Biochemist: Our target is a bacterial thioredoxin domain: MLTLETPQQLAEALAQHPGLLLLIGGKDCGVCQVLKPKIASLLVTEFPAMTLAYIDCQASGEVLCGQIGVFSLPVVRVFFHGDSFGELTRVFSMADIKNLLERPYSLCFN

The starting design is an 82-residue minibinder: SAELEERLRIAYRAFRKMVKVSGGSIDPKMLRRLNKLFLEAAMSGRITERQKDEMIKLVRNIAKDQSPEVQELAREIIELIR

Backbone model:
């Protein structure tokens, strides 16, 4: 799992990883802290070509979250070959994350 | 449909190979747009005639003035999208 603090780190992660799931959360966000390990497990078991990246809007990533326009938590953004595709905000399930990944992941990596 | 998904997968592989073979010579804006069109088609499980026309036009523009290998990959992509 990558922890991102700056726009340069985000840009490098997008360039280096053909599949990237960005979890945008916060240390004081209980839902975000529950989601993080569940998302990590989902990717390892079902979507192994995806890299997990995390931004903590309530810690080291506070400035970065403002720069990318995140004002409510949690947020999941998904990227394939550096291009943004799909976003989930505030209220979503692990099933929603899986549904977001399944077809584009198959296109890119199967 | 399963056939469309298979054709899109093969076309996407040709697209990724085309990017690699080009060695960075293709306009990044065109690459981003084509990538997004592929991802949209994959997510929806369908491709409209409008989306096909846009993809084909874009692939032709990408391949213009490129190597014979890039042009052959572009032709393959177009045939799979049609």
């Amino acid at each position: 799992m990558l922890t991102l603090e700056t726009p340069q780190q985000l840009a490098e992660a997008l360039a280096q990883h053909p599949g990237l799931l960005l979890l945008i959360g916060g240390k004081d966000c209980g839902v975000c802290q529950v989601l993080k390990p569940k998302i990590a497990s989902l990717l390892v078991t079902e979507f192994p070509a995806m890299t997990l990246a995390y931004i903590d809007c309530q810690a080291s990533g506070e400035v970065l979250c403002g720069q990318i326009g995140v004002f409510s938590l949690p947020v999941v953004r998904v990227f394939f070959h550096g291009d943004s595709f799909g976003e989930l905000t505030r209220v979503f399930s692990m099933a929603d994350i899986k549904n977001l990944l399944e077809r584009p992941y198959s296109l890119c990596f199967n | 449909s399963a056939e469309l998904e298979e054709r899109l997968r093969i076309a996407y592989r040709a697209f990724r190979k085309m990017v690699k073979v080009s060695g960075g010579s293709i306009d990044p804006k065109m690459l981003r747009r084509l990538n997004k069109l592929f991802l949209e088609a994959a997510m929806s499980g369908r491709i409209t005639e409008r989306q096909k026309d846009e993809m084909i036009k874009l692939v032709r523009n990408i391949a213009k003035d490129q190597s014979p290998e890039v042009q052959e990959l572009a032709r393959e992509i177009i045939e799979l999208i049609r």

How does it sit?

Structural biologist: The structures and binding outcomes I describe are all computed predictions, not measurements. The binder's first helix lays Arg9, Tyr12, Arg13 and Arg16 against the target's His81 and its stretch from Ser106 to Asn110. The second helix, from Arg32 to Ser44, covers target strand residues Phe80, Asp83 and Phe85 and the helix bearing Leu100, Arg103, Pro104 and Leu107.

Biochemist: What happens with leucine in place of Arg16 and glutamine in place of Met43?

Structural biologist: Arg16 hydrogen-bonds to target His81, while Met43 rests on Phe85, Leu100 and Pro104 and bonds through its backbone to Arg103. The variant ranks far worse than its parent, the starting design. No reliable pose emerges, and either substitution could be responsible.

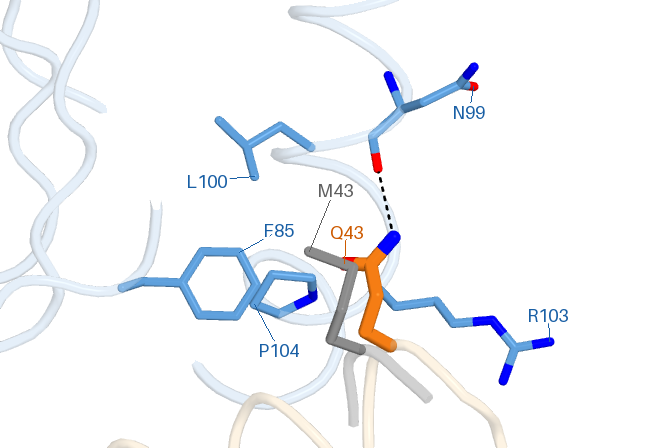
Glutamine in place of Met43 near target Phe85, Leu100 and Pro104, with the old side chain gray, the new orange and target residues blue. Here and below, any dashes link polar atoms that lie close in one sampled model; the text goes by what most predictions agree on, which may be fewer bonds.

Biochemist: And histidine in place of Arg16, alone?

Structural biologist: This changes the same partner of target His81, and predicted binding is much weaker. The binder's placement is uncertain, but histidine may lack arginine's reach and charge.

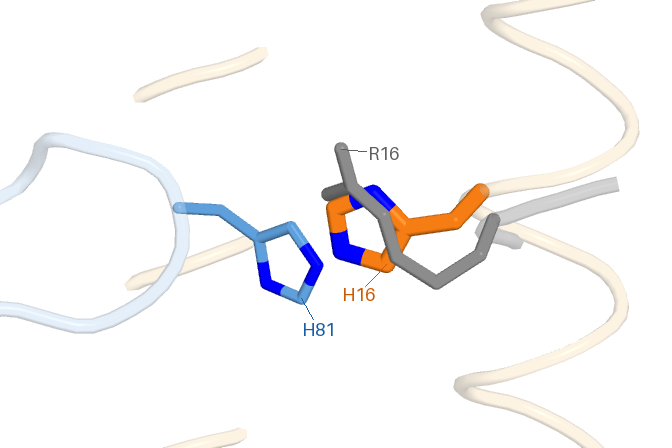
Histidine in place of Arg16, beside target His81.

Biochemist: What about leucine in place of Met43 with alanine in place of Gly45?

Structural biologist: Met43 covers the target's hydrophobic patch, and loop residue Gly45 grazes its Arg103. The variant ranks worse. Ala45 meets Arg103, but Leu43 misses Leu100 and binder Ser44 loses its backbone bond to Arg103. Flexible methionine may fit better, though the two effects aren't separated.

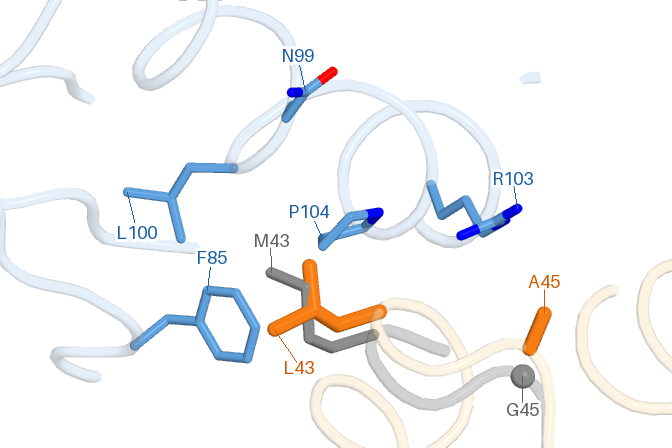
Leucine in place of Met43 and alanine in place of Gly45, near target Phe85, Leu100 and Arg103.

Biochemist: Lysine in place of Arg13?

Structural biologist: Arg13 hydrogen-bonds to the backbone of target Asn110. Predicted binding is about the same, so the parent stays. Lysine makes the same bond, suggesting either donor serves.

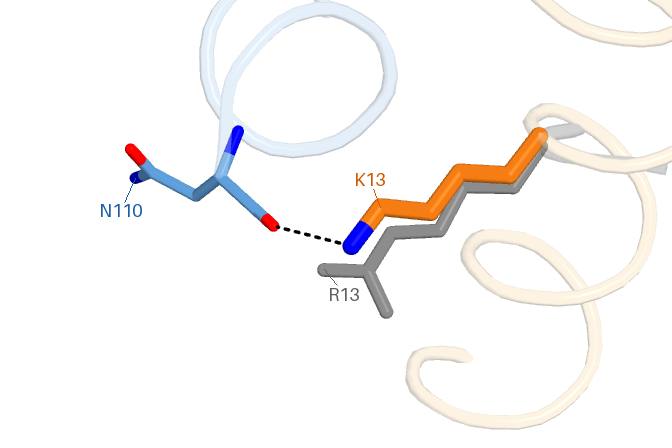
Lysine in place of Arg13, beside target Asn110.

Biochemist: How about histidine in place of Asn35 and isoleucine in place of Leu39?

Structural biologist: Asn35 hydrogen-bonds to target Asp83 and the Phe80 backbone, while Leu39 lies against Phe80 and Phe85. The pair is predicted to improve binding, and this variant becomes the parent. His35 keeps the Asp83 bond and leans on Phe80, while Ile39 touches Phe85 and Pro104. The ring may add useful packing, but this comparison can't assign credit.

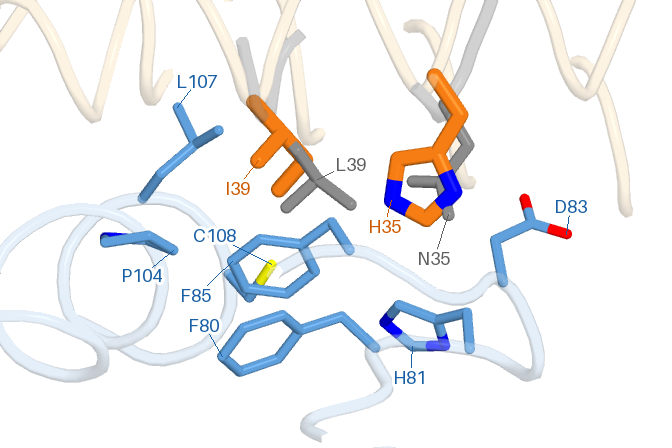
Histidine in place of Asn35 and isoleucine in place of Leu39, near target Phe80, Asp83, Phe85 and Pro104.

Biochemist: And leucine back in place of Ile39?

Structural biologist: Ile39 touches target Phe85 and Pro104. The modelled interaction gets stronger, giving a new parent. Leucine keeps both contacts and regains Phe80, and binder Met43 recovers Leu100, so leucine's shape probably fits better. Only His35 now differs from the start, which isolates its benefit.

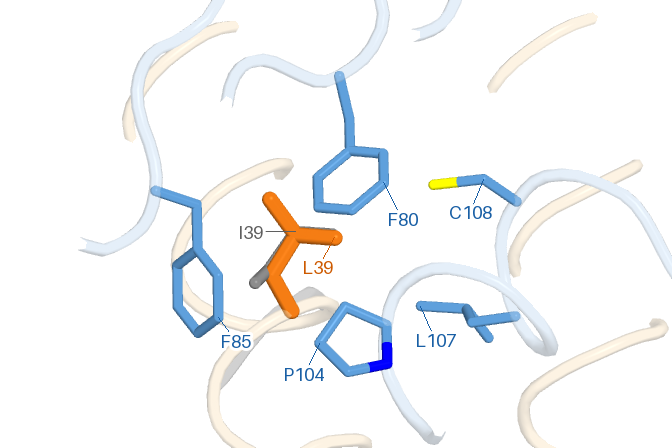
Leucine in place of Ile39, among target Phe80, Phe85 and Pro104.

Biochemist: Lysine in place of Leu37?

Structural biologist: Leu37, on the second helix, has no lasting contact with the target. The variant ranks far worse. Lysine has none either, so contacts don't explain it; perhaps the charge disturbs the binder's own packing.

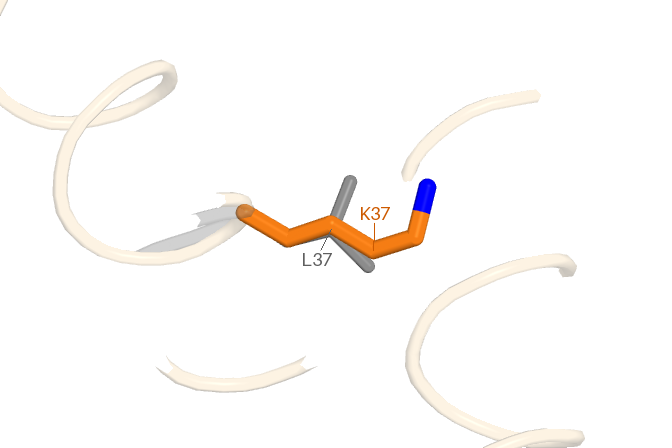
Lysine in place of Leu37, with no target residue near enough to draw.

Biochemist: What does leucine in place of Arg16 do by itself?

Structural biologist: Arg16 lies against target His81 in this parent. Predicted binding is much weaker. Leucine still touches His81, though binder Leu39 loses Pro104. Mere contact seems insufficient, and arginine's charged, hydrogen-bonding tip may matter.

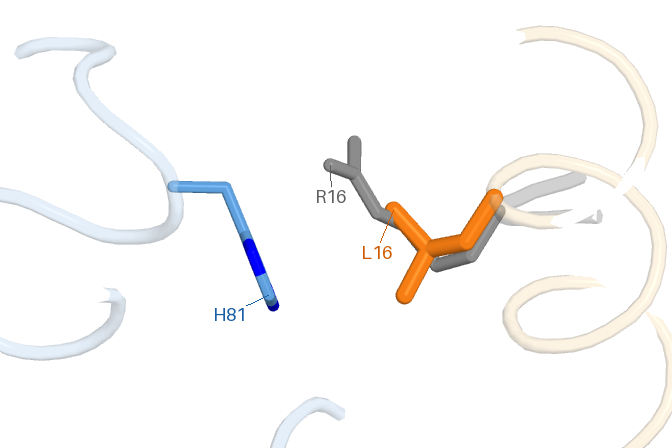
Leucine in place of Arg16, beside target His81.

Biochemist: Glutamate in place of Arg32?

Structural biologist: Arg32 sits against target Asp83. The substitution is predicted to impair binding severely. There is no dependable pose, but repulsion between two carboxylates is a plausible cause.

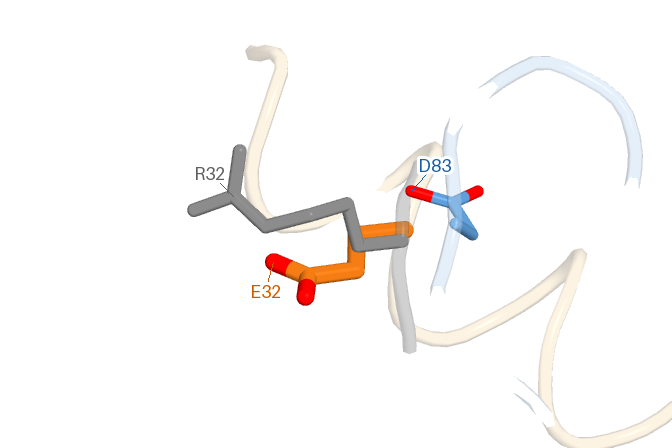
Glutamate in place of Arg32, beside target Asp83.

Biochemist: And leucine in place of Phe38?

Structural biologist: Phe38, on the second helix, only brushes target Leu107. The variant ranks far worse and can't be placed reliably. So slight a contact hardly explains that; the ring may instead brace the binder's helices.

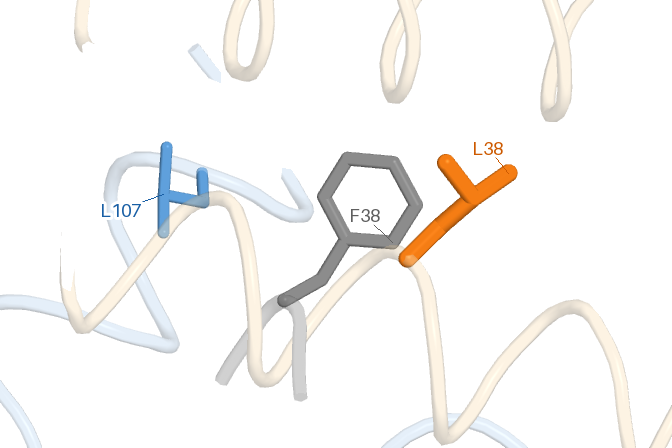
Leucine in place of Phe38, near target Leu107.

Biochemist: What about valine in place of Leu39?

Structural biologist: Leu39 bridges target Phe80, Phe85 and Pro104. The modelled interaction gets much weaker, leaving the pose uncertain. Valine is shorter and, like isoleucine, branches next to the backbone, so it probably fills this space poorly.

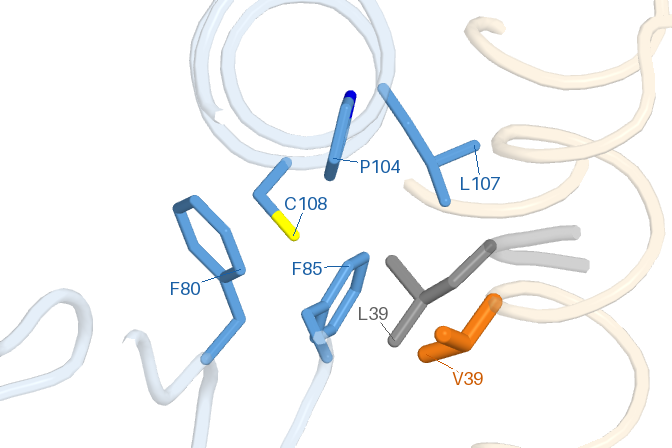
Valine in place of Leu39, among target Phe80, Phe85 and Pro104.

Biochemist: Isoleucine in place of Tyr12, together with serine in place of Arg16?

Structural biologist: Tyr12 covers target Leu107 and Cys108, and Arg16 meets His81. Predicted binding is far weaker, with no trustworthy pose. Shrinking both probably strips away much of the first helix's contact surface, though their shares are unknown.

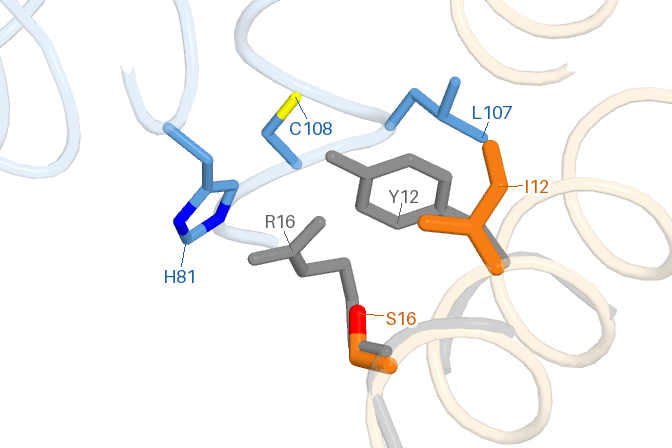
Isoleucine in place of Tyr12 and serine in place of Arg16, overlaid on the parent's pose near target His81, Leu107 and Cys108.

Biochemist: And isoleucine in place of Leu8 with asparagine in place of Arg16?

Structural biologist: Leu8, on the first helix, skims target Leu107, while Arg16 rests on His81. This ranks far worse. Ile8 makes no stable contact, and Asn16 only grazes Leu107 and Cys108. Binder Arg32 moves from target Asp83 to Gly82, and His35 loses its Phe80 contact and Asp83 bond, suggesting the disturbance reaches the second helix.

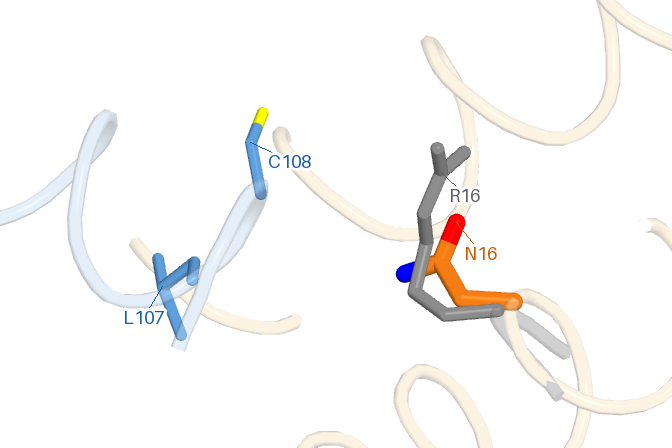
Asparagine in place of Arg16 near target Leu107 and Cys108, with the parent overlaid on the new pose.

Biochemist: Tyrosine in place of Arg32?

Structural biologist: Arg32 is the neighbor of target Asp83. The modelled interaction gets far weaker, and no pose is convincing. With both tyrosine and glutamate faring poorly, positive charge seems important here.

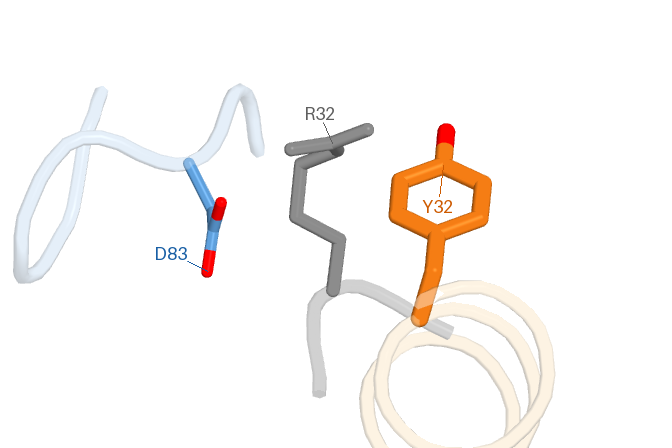
Tyrosine in place of Arg32, beside target Asp83.

Biochemist: What about isoleucine in place of Leu8 alone?

Structural biologist: Leu8 has just that glancing contact with target Leu107. The variant ranks about the same and isn't kept. Ile8 has no steady partner, and several contacts rearrange, with binder Arg16 leaving His81 to bond to the Leu107 and Cys108 backbones. This points to Asn16 as the likely cause of the earlier pair's drop.

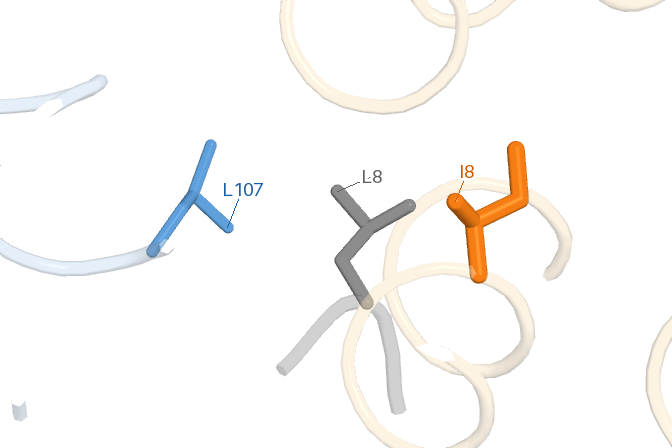
Isoleucine in place of Leu8, near target Leu107.

Biochemist: Lysine in place of Tyr12?

Structural biologist: Tyr12 lies across target Leu107 and Cys108. Lysine is predicted to impair binding greatly. The pose is unresolved, but a slender charged chain probably can't replace a broad ring on that nonpolar surface.

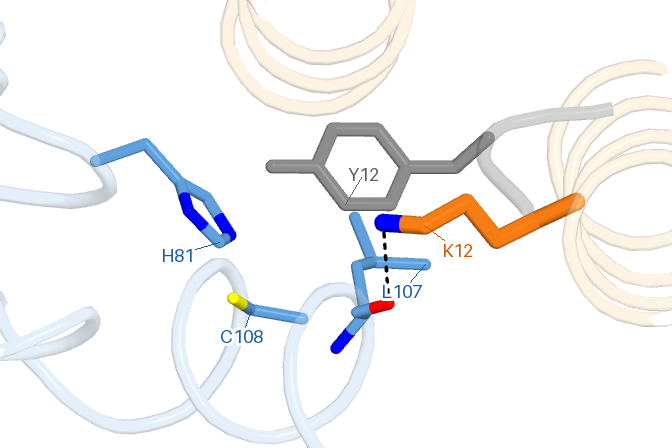
Lysine in place of Tyr12, near target His81, Leu107 and Cys108.

Biochemist: And glutamate in place of Tyr12?

Structural biologist: The same contacts with target Leu107 and Cys108 are involved. Predicted binding is again much weaker, without a reliable pose. Since both charges fare badly, losing the ring's packing is the likelier explanation.

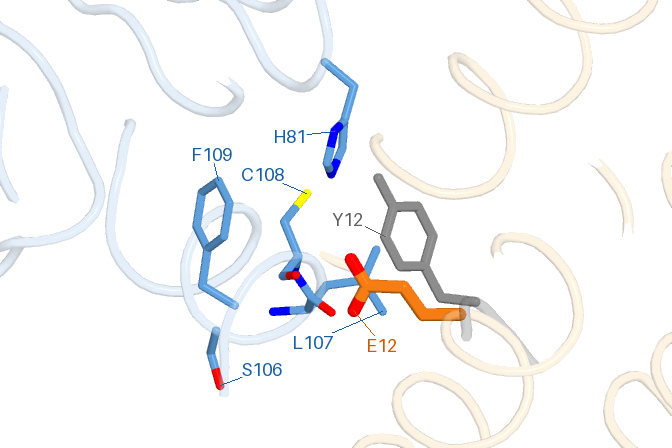
Glutamate in place of Tyr12, overlaid on the parent's pose near target His81, Leu107 and Cys108.

Biochemist: Isoleucine in place of Lys36?

Structural biologist: Lys36, on the second helix, makes no persistent target contact. The variant ranks better and becomes the parent. Ile36 and binder Glu40 both settle against target Phe85, and Arg32 forms a salt bridge with Asp83. Fuller nonpolar coverage of the ring probably helps, as may the charge pairing.

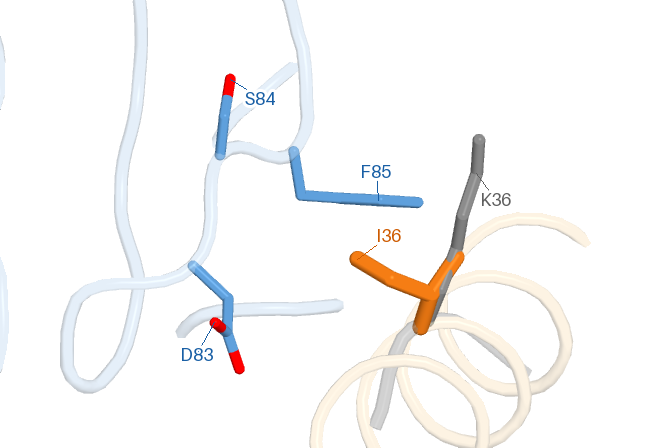
Isoleucine in place of Lys36, near target Asp83, Ser84 and Phe85.

Biochemist: How about valine in place of Ala42 and lysine in place of Ser44?

Structural biologist: Ala42 nestles against target Leu107, and Ser44 has a backbone bond to Arg103. The modelled interaction gets much weaker. Val42 touches Leu107 and takes up a backbone bond to Arg103, while Lys44 has no steady contact. The pose shifts: despite new polar bonds elsewhere, binder Tyr12 loses Cys108 and Arg16 loses His81. Valine's bulk may displace the binder, but neither substitution is isolated.

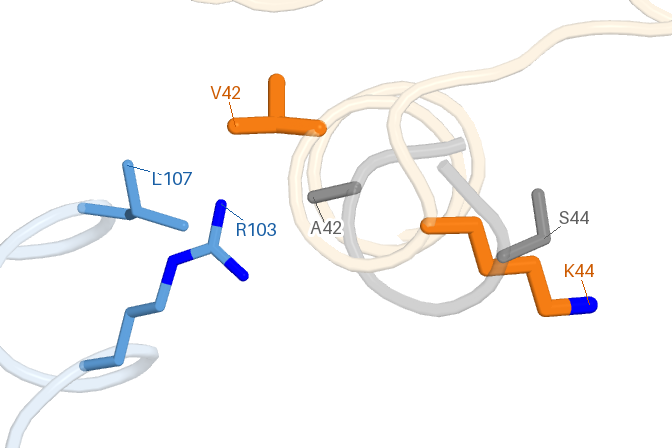
Valine in place of Ala42 and lysine in place of Ser44 near target Arg103 and Leu107, with the parent overlaid on the new pose.

Biochemist: Which design is best overall?

Structural biologist: The one with histidine in place of Asn35 and isoleucine in place of Lys36. It ranks far better than the start, with a confidently predicted interface: SAELEERLRIAYRAFRKMVKVSGGSIDPKMLRRLHILFLEAAMSGRITERQKDEMIKLVRNIAKDQSPEVQELAREIIELIR

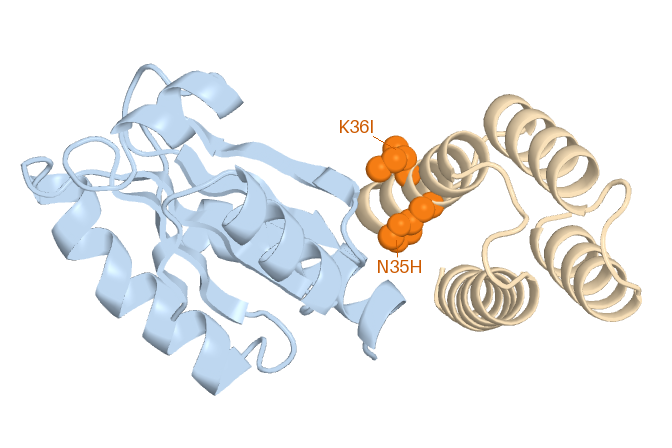
The final complex, with the target pale blue, the binder pale orange, and the substituted His35 and Ile36 as orange spheres.

Biochemist: So what does this target want from a binder?

Structural biologist: The predictions favor hydrophobic coverage of its Phe80, Phe85, Leu100 and Pro104, supplied by the binder's Ile36, Leu39 and Met43. Beside that patch, they favor giving target Asp83 a positive partner in Arg32 and a hydrogen-bonding ring in His35. On the first helix, they favor aromatic Tyr12 over target Leu107 and Cys108, and long, charged Arg16 near His81. Binder positions 8 and 13 tolerate the conservative substitutions tried.

They argue against a charge at binder position 12, shorter residues at 16, losing the positive charge at 32, and branching next to the backbone at 39. Enlarging Ala42 and Ser44 together is also disfavored. Leu37 and Phe38 are best retained despite scarcely meeting the target, probably because they support the binder's fold.